# Nanobody substitutions against an Armatimonadota peroxiredoxin

The site on this peroxiredoxin family protein, from an Armatimonadota bacterium, mixes nonpolar side chains with charges of both signs, spread over helices and glycine-rich loops. The chemical problem for a nanobody (VHH) is to cover the nonpolar surface while leaving nearby charged groups with either a partner or access to water. None of these nanobodies has been made or assayed, and every structure and binding effect is a computed prediction.

Target sequence: MAALEPGSKAPDFALTATDGSTYRLSDLVKNGPVVLFFYKRECPVCQMAAPFMQKFEDAYSGSGFSILGIAQNEKEETIAFAREHGITFPVLLDSNGYKVSKAYGLTAVPTTFLVDSSGTIRHTVVSWSRPGLNAVSEAVAQLTQKPVVPISVEGDGAPDFRPG

Starting nanobody: QVQLQESGGGLVQSGGSLRLSCAASRNSSNFFLMGWYRQAPGNQRELVASILLYGSAFYVDSVKGRFTISRDIAENTVYLQMNSLNPEDTAVYYCKGSVIEGSDLYTYWGKGTQVTVSS

Computed backbone of the complex, before any changes:
């Protein structure tokens, strides 16, 4: 099993967010690029990554861009994690059988995908990778015509790479 | 061993201000994330604000516009400026620091400092 690679079609899904709303990937990509951040609360790399991933929401929201968390935890745990780590983007629940996580070929958490408006995966970042996440941010900035905001910079206390 | 020490708590009238400080022991690494949490009697500890080493700050809705988190990287210290305080802000405030050493994530908590806002 391997995470879906750039060039693959992103499997469509519909999941319920922690607020009860339903999100469908095929609807969101019509508005612009979508970042999918797959995680679980027990993962220390996910705990480190979460405040950095919030920078996508802060930098690029409002231009058709979306970032979604795809959590492997139940609703209440997912709400608590978002509150603890400062996540304000929508978080969807994949706790029942991990269907979306399996469809995307997850081998580790966190794993981040960038899906463009054609529904094609443009970037896949397995685990934590500063150059990987910064490349995603550069692509999002280009697709939304916004100034690029690096997700992580040298010396910020995060490593260049950390397997999940 | 890393130790976090809060200071600046106390009693203040409603509408007043306090500035909390949290210093890490001199032999500590820089934390990639520092934050302030609070716990009122009978409640669970809750996040108030957090800040990345070279990144943006996050605030819970109840304190946005009133509280400001900042850090002094050279002094390995995080601050919480608390303005327009009201009695609902009364709690013990705890400092938290998170660091990566090698491949391990470590989280440290201070002992807390009491903030009491009188009406």
């Amino acid at each position: 099993m391997a995470a879906l690679e750039p060039g693959s079609k992103a499997p469509d899904f519909a999941l319920t967010a922690t607020d009860g709303s339903t999100y469908r990937l095929s609807d969101l990509v019509k508005n612009g690029p979508v970042v999918l951040f797959f995680y679980k609360r027990e993962c220390p790399v996910c705990q480190m990554a979460a405040p950095f991933m919030q920078k996508f929401e802060d930098a690029y929201s409002g231009s058709g861009f979306s970032i979604l968390g795809i959590a492997q935890n139940e609703k209440e745990e997912t709400i608590a994690f978002a509150r603890e780590h400062g996540i304000t983007f929508p978080v969807l629940l994949d706790s029942n059988g991990y269907k979306v996580s399996k469809a995307y070929g997850l081998t580790a958490v966190p794993t981040t995908f960038l899906v463009d408006s054609s529904g094609t995966i443009r970037h896949t970042v397995v685990s934590w990778s500063r150059p990987g996440l910064n490349a995603v941010s550069e692509a999002v900035a280009q697709l939304t015509q916004k100034p690029v905001v690096p997700i992580s910079v040298e010396g910020d206390g995060a490593p260049d790479f950390r397997p999940g | 061993q890393v130790q976090l020490q809060e200071s600046g708590g106390g009693l203040v009238q409603s509408g007043g201000s306090l500035r909390l400080s949290c210093a890490a022991s001199r032999n500590s690494s820089n934390f990639f994330l520092m934050g302030w949490y609070r716990q009122a009697p009978g409640n669970q500890r809750e996040l108030v604000a957090s800040i990345l080493l070279y990144g943006s700050a996050f605030y819970v809705d109840s304190v946005k516009g009133r509280f400001t988190i900042s850090r002094d990287i050279a002094e390995n210290t995080v601050y919480l400026q608390m303005n327009s305080l009201n009695p609902e802000d009364t709690a013990v405030y705890y400092c938290k620091g998170s660091v990566i050493e090698g491949s391990d994530l470590y989280t440290y908590w201070g002992k807390g400092t009491q903030v009491t806002v009188s009406s």

Numbering is sequential along each chain and follows no antibody scheme. In the starting model, all three CDRs touch the target. The nanobody's Phe32, Leu33 and Leu52 cover a patch formed by the target's Met48, Pro51 and Phe52, while its Tyr37 and Lys96 make polar contacts with the target's Glu84. Each mutant is built on the running best and compared with it, beginning with this design.

## 1. Leu105Asp

Leu105Asp is predicted to destabilize the complex severely. The original CDR3 leucine lies against the target's Gln47, and the mutant has no reliable bound model. Aspartate is shorter and costly to remove from water, so it may be a poor replacement for that nonpolar contact.

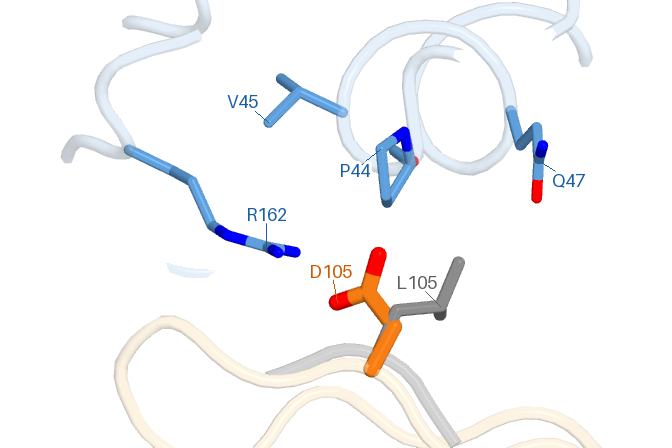
Leu105Asp laid onto the earlier pose near target Pro44, Val45, Gln47 and Arg162, with the old side chain gray, the new one orange and target residues blue. Only one of the repeated predictions is pictured each time, with dashes for its possible hydrogen bonds; the description keeps to bonds found in a majority of the models.

## 2. Leu105Lys

With Leu105Lys, the design comes out behind in the prediction. It is unclear whether lysine keeps the contact with the target's Gln47, since the binding geometry is uncertain. Both charges fare worse than leucine, suggesting a preference for an uncharged side chain. Lysine's hydrocarbon stem may explain its smaller penalty.

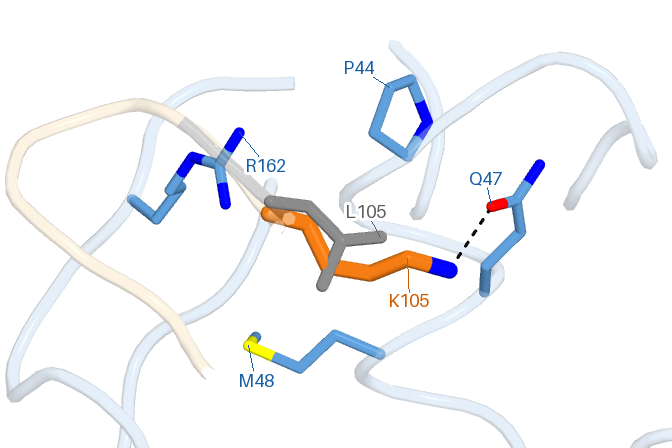
Leu105Lys near target Pro44, Gln47, Met48 and Arg162.

## 3. Tyr54Asn

Tyr54Asn is predicted to impair binding. In CDR2, the tyrosine rests on a target loop at Val153, Gly155 and Asp156. The mutant cannot be placed with confidence, but a small neutral amide plausibly gives up the ring's contact area without supplying a strong interaction in return.

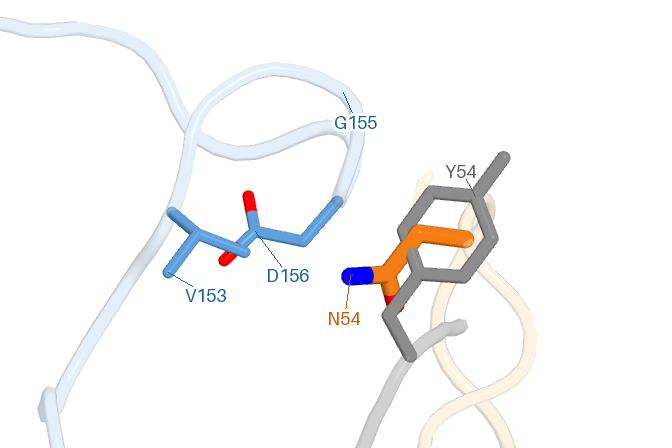
Tyr54Asn beside target Val153, Gly155 and Asp156.

## 4. Ser56Leu + Ile100Phe

Together, Ser56Leu + Ile100Phe are predicted to destabilize the complex. Ser56 in CDR2 only grazes the target's Lys55 and Asp58, while Ile100 in CDR3 contacts its Met48. No dependable pose emerges. Leucine may suit the charged neighbors poorly, or the rigid phenyl ring may not fit, and the two effects cannot be separated.

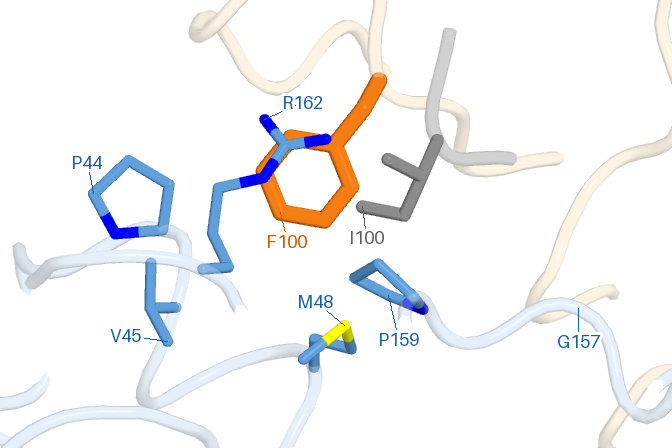
Ile100Phe among target Pro44, Val45, Met48, Gly157, Pro159 and Arg162.

## 5. Phe58Glu

The prediction puts Phe58Glu behind the running best. This CDR2 phenylalanine lies over the target's Gly86 and Thr88, and the mutant's contacts are unresolved. Glycine leaves backbone exposed for a flat ring to cover, a role that a flexible, charged glutamate probably fills poorly.

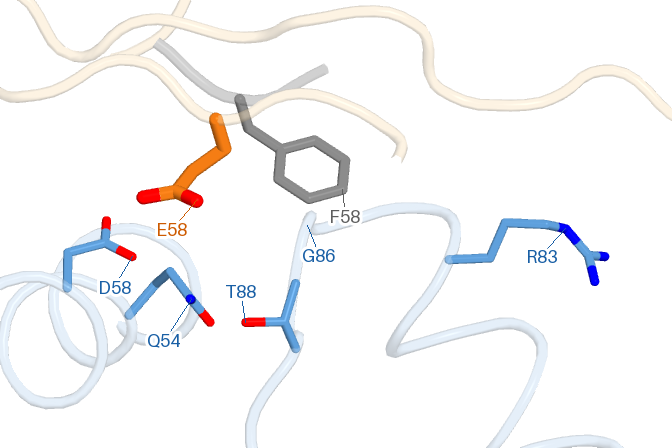
Phe58Glu near target Gln54, Asp58, Arg83, Gly86 and Thr88.

## 6. Phe32Glu

Phe32Glu is predicted to impair binding sharply. From CDR1, the phenylalanine reaches the target's Met48, Phe52 and Gly157, bridging helix and loop. The mutant yields no trustworthy pose. The likely cost is twofold: the ring is lost, and a carboxylate faces nonpolar surroundings.

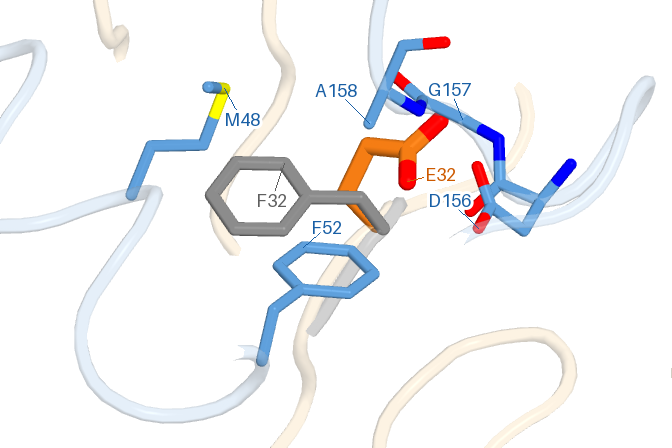
Phe32Glu laid onto the earlier pose among target Met48, Phe52, Asp156, Gly157 and Ala158.

## 7. Phe32Met

Phe32Met comes out behind in the prediction, though by less than glutamate. Its placement against the target's Met48 and Phe52 is uncertain. Methionine preserves nonpolar character, so the result suggests that the ring's shape matters too.

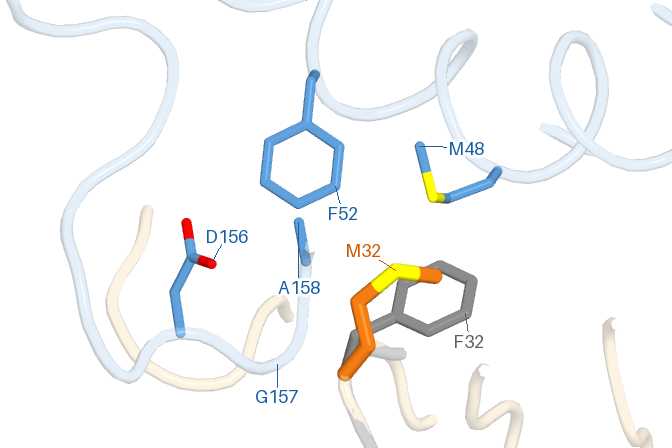
Phe32Met among target Met48, Phe52, Asp156, Gly157 and Ala158.

## 8. Ser103Asp

Ser103Asp is predicted to stabilize the complex, and it becomes the running best. This CDR3 position makes a backbone hydrogen bond to the target's Arg162 both before and after the substitution, so the contacts alone do not explain the gain. Attraction between the new carboxylate and the arginine is a reasonable inference, although no salt bridge appears at this stage.

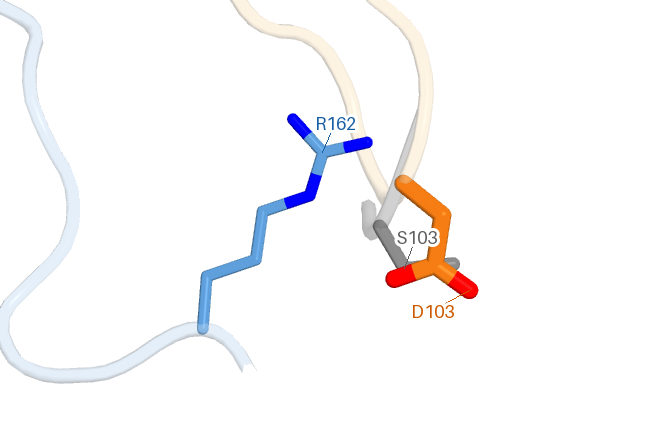
Ser103Asp beside target Arg162.

## 9. Ser56Ala

For Ser56Ala, the prediction is a large impairment of binding. In the running best, the serine sits against the target's Lys55, whereas the mutant's pose is unreliable. Such a modest contact hardly explains the penalty. Alanine, like the leucine tried earlier, lacks a hydroxyl, which may matter beside charged residues.

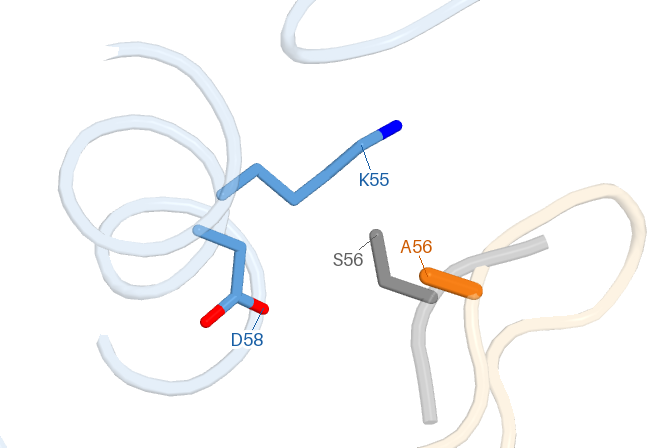
Ser56Ala beside target Lys55 and Asp58.

## 10. Phe32Ile

Phe32Ile falls far behind in the prediction. No convincing arrangement replaces the ring's contacts with the target's Met48, Phe52 and Gly157. Isoleucine is hydrophobic but branches close to the backbone, and it may lack the reach that methionine partly preserves. All the replacements tried here point toward a flat aromatic side chain.

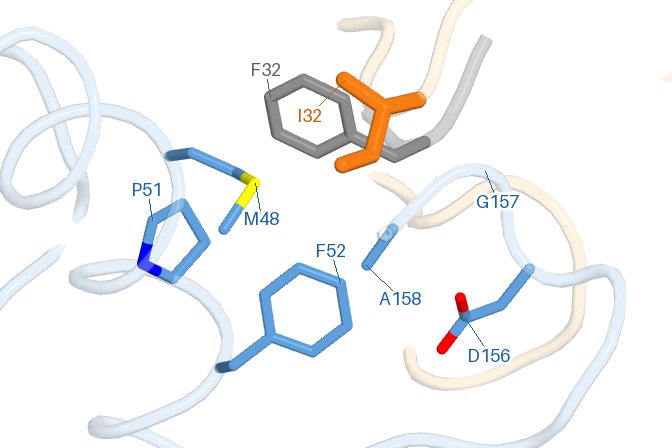
Phe32Ile among target Met48, Pro51, Phe52, Asp156, Gly157 and Ala158.

## 11. Phe58Tyr

Phe58Tyr is predicted to destabilize the complex. Tyrosine keeps the ring that covers the target's Gly86 and Thr88, yet the mutant's orientation is in doubt. Its hydroxyl may be crowded or lack a partner. Taken with glutamate, this suggests that the position favors a wholly nonpolar side chain.

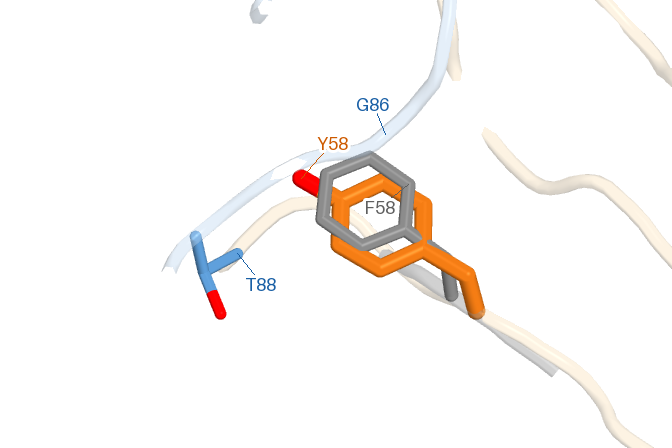
Phe58Tyr beside target Gly86 and Thr88.

## 12. Ile100Met

Ile100Met is predicted to improve binding greatly and joins Ser103Asp in the running best. Where isoleucine contacts the target's Met48, methionine also reaches Pro44 and Val45. A long, flexible chain can presumably follow this nonpolar surface better than branched isoleucine or a rigid ring. The gain comes despite the loss of the backbone hydrogen bond from the nanobody's Asp103 to the target's Arg162.

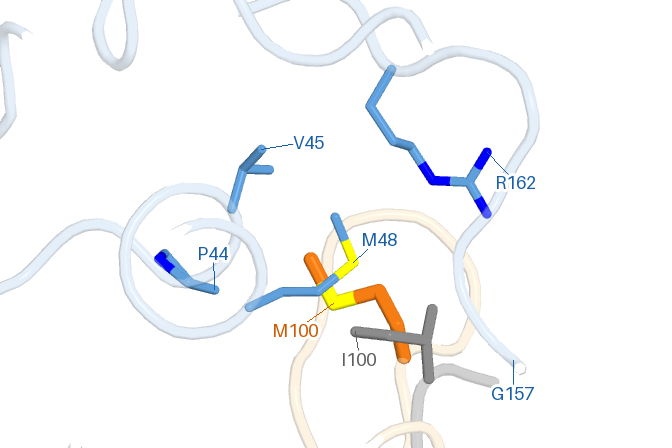
Ile100Met among target Pro44, Val45, Met48, Gly157 and Arg162.

## 13. Leu52Met

With Leu52Met, the complex is predicted to be strongly destabilized. The CDR2 methionine keeps leucine's contacts with the target's Pro51 and Phe52 and adds Lys55, but the nanobody's Leu105 loses a contact it had with the target's Met48. The longer chain may shift how the nanobody sits, although these changes do not clearly account for so large a penalty.

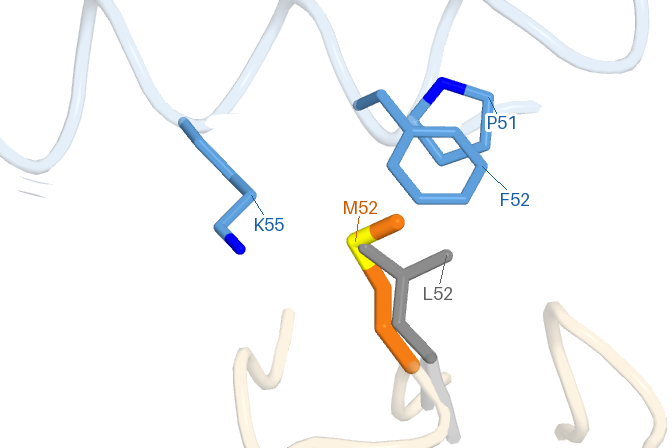
Leu52Met beside target Pro51, Phe52 and Lys55.

## 14. Tyr54Asp

Tyr54Asp comes out ahead in the prediction and is carried forward. The ring's contacts with the target's Val153, Gly155 and Asp156 give way to a salt bridge with its Lys55. Asparagine, similar in size but neutral, fell behind on the starting design, so charge is the likely advantage.

Elsewhere, the nanobody's Phe58 gains contact with the target's Gln54. Its Tyr37 loses a hydrogen bond to the target's Glu84, and its Leu105 loses contact with the target's Met48.

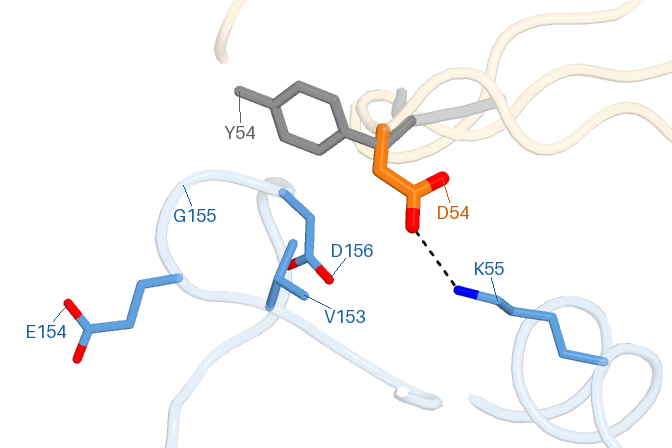
Tyr54Asp near target Lys55, Val153, Glu154, Gly155 and Asp156.

## 15. Val99Ser

Val99Ser leaves predicted binding essentially unchanged, and the running best keeps valine. Neither side chain at this CDR3 position makes a consistent contact with the target, which probably explains why the change in polarity matters so little.

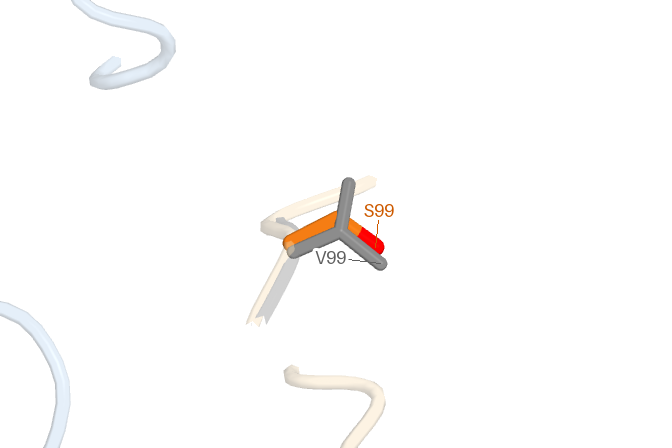
Val99Ser, with no target residue close enough to be drawn.

## 16. Leu53Arg + Ser56Tyr

The pair Leu53Arg + Ser56Tyr is predicted to improve binding, and both CDR2 substitutions are kept. Arginine retains leucine's contact with the target's Asp156 and adds a hydrogen bond to the backbone of Gly155. Where serine only brushes the target's Lys55, tyrosine lies against Lys55 and Asp58 and hydrogen-bonds to the latter. The nanobody's Met100 also regains contact with the target's Val45.

Tyrosine offers a broad surface while keeping a hydroxyl, which fits the poorer results with alanine and leucine at position 56. Neither substitution is tested alone, however, so the credit belongs to the pair.

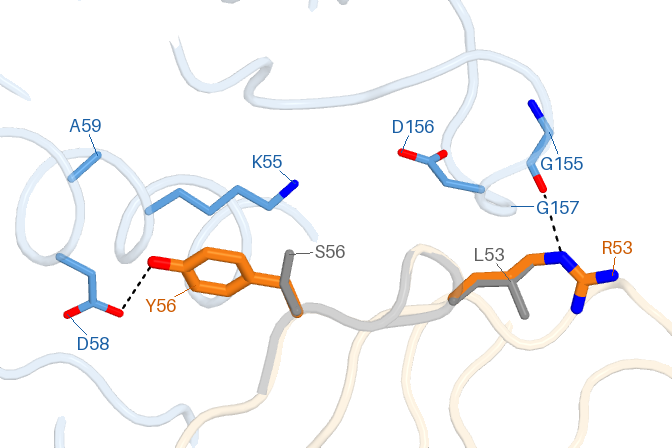
Leu53Arg + Ser56Tyr near target Lys55, Asp58, Ala59, Gly155, Asp156 and Gly157.

## The resulting design

The best design overall carries Leu53Arg + Tyr54Asp + Ser56Tyr + Ile100Met + Ser103Asp. It comes out far ahead of the starting nanobody in the prediction, and its interface is modelled with confidence. The nanobody's Asp103 now forms a salt bridge with the target's Arg162, which also hydrogen-bonds to the backbone of the nanobody's Gly102.

Final sequence: QVQLQESGGGLVQSGGSLRLSCAASRNSSNFFLMGWYRQAPGNQRELVASILRDGYAFYVDSVKGRFTISRDIAENTVYLQMNSLNPEDTAVYYCKGSVMEGDDLYTYWGKGTQVTVSS

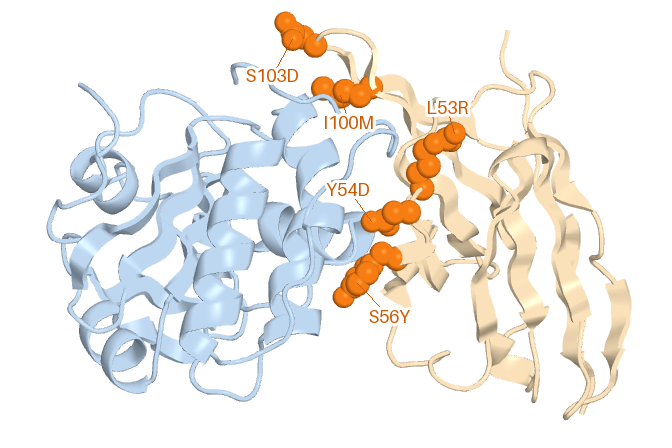
The whole final complex, with the target pale blue, the nanobody pale orange and the side chains that differ from the start as orange spheres.

## What this target wants from a binder

The predictions favor closely fitted nonpolar side chains over the target's Pro44, Val45, Met48, Pro51 and Phe52. On the nanobody, that means phenylalanine at 32, leucine at 52 and 105, and flexible methionine at 100, with another phenylalanine at 58 covering the target's Gly86 and Thr88. The nanobody's Leu33 also contacts the nonpolar patch but is never varied.

Around this patch, the predictions favor complementary polar groups: aspartate at nanobody positions 54 and 103, facing the target's Lys55 and Arg162. Arginine at 53 and tyrosine at 56 are favored together, hydrogen-bonding to the target's Gly155 backbone and Asp58. The framework's Tyr37 and Lys96, also never varied, hold the target's Glu84 through a backbone hydrogen bond and a salt bridge.

The predictions disfavor glutamate at nanobody positions 32 and 58, either charge at 105, asparagine at 54 and alanine at 56. They also warn against treating similar side chains as interchangeable: methionine or isoleucine at 32, methionine at 52 and tyrosine at 58 all fall behind the residues they replace.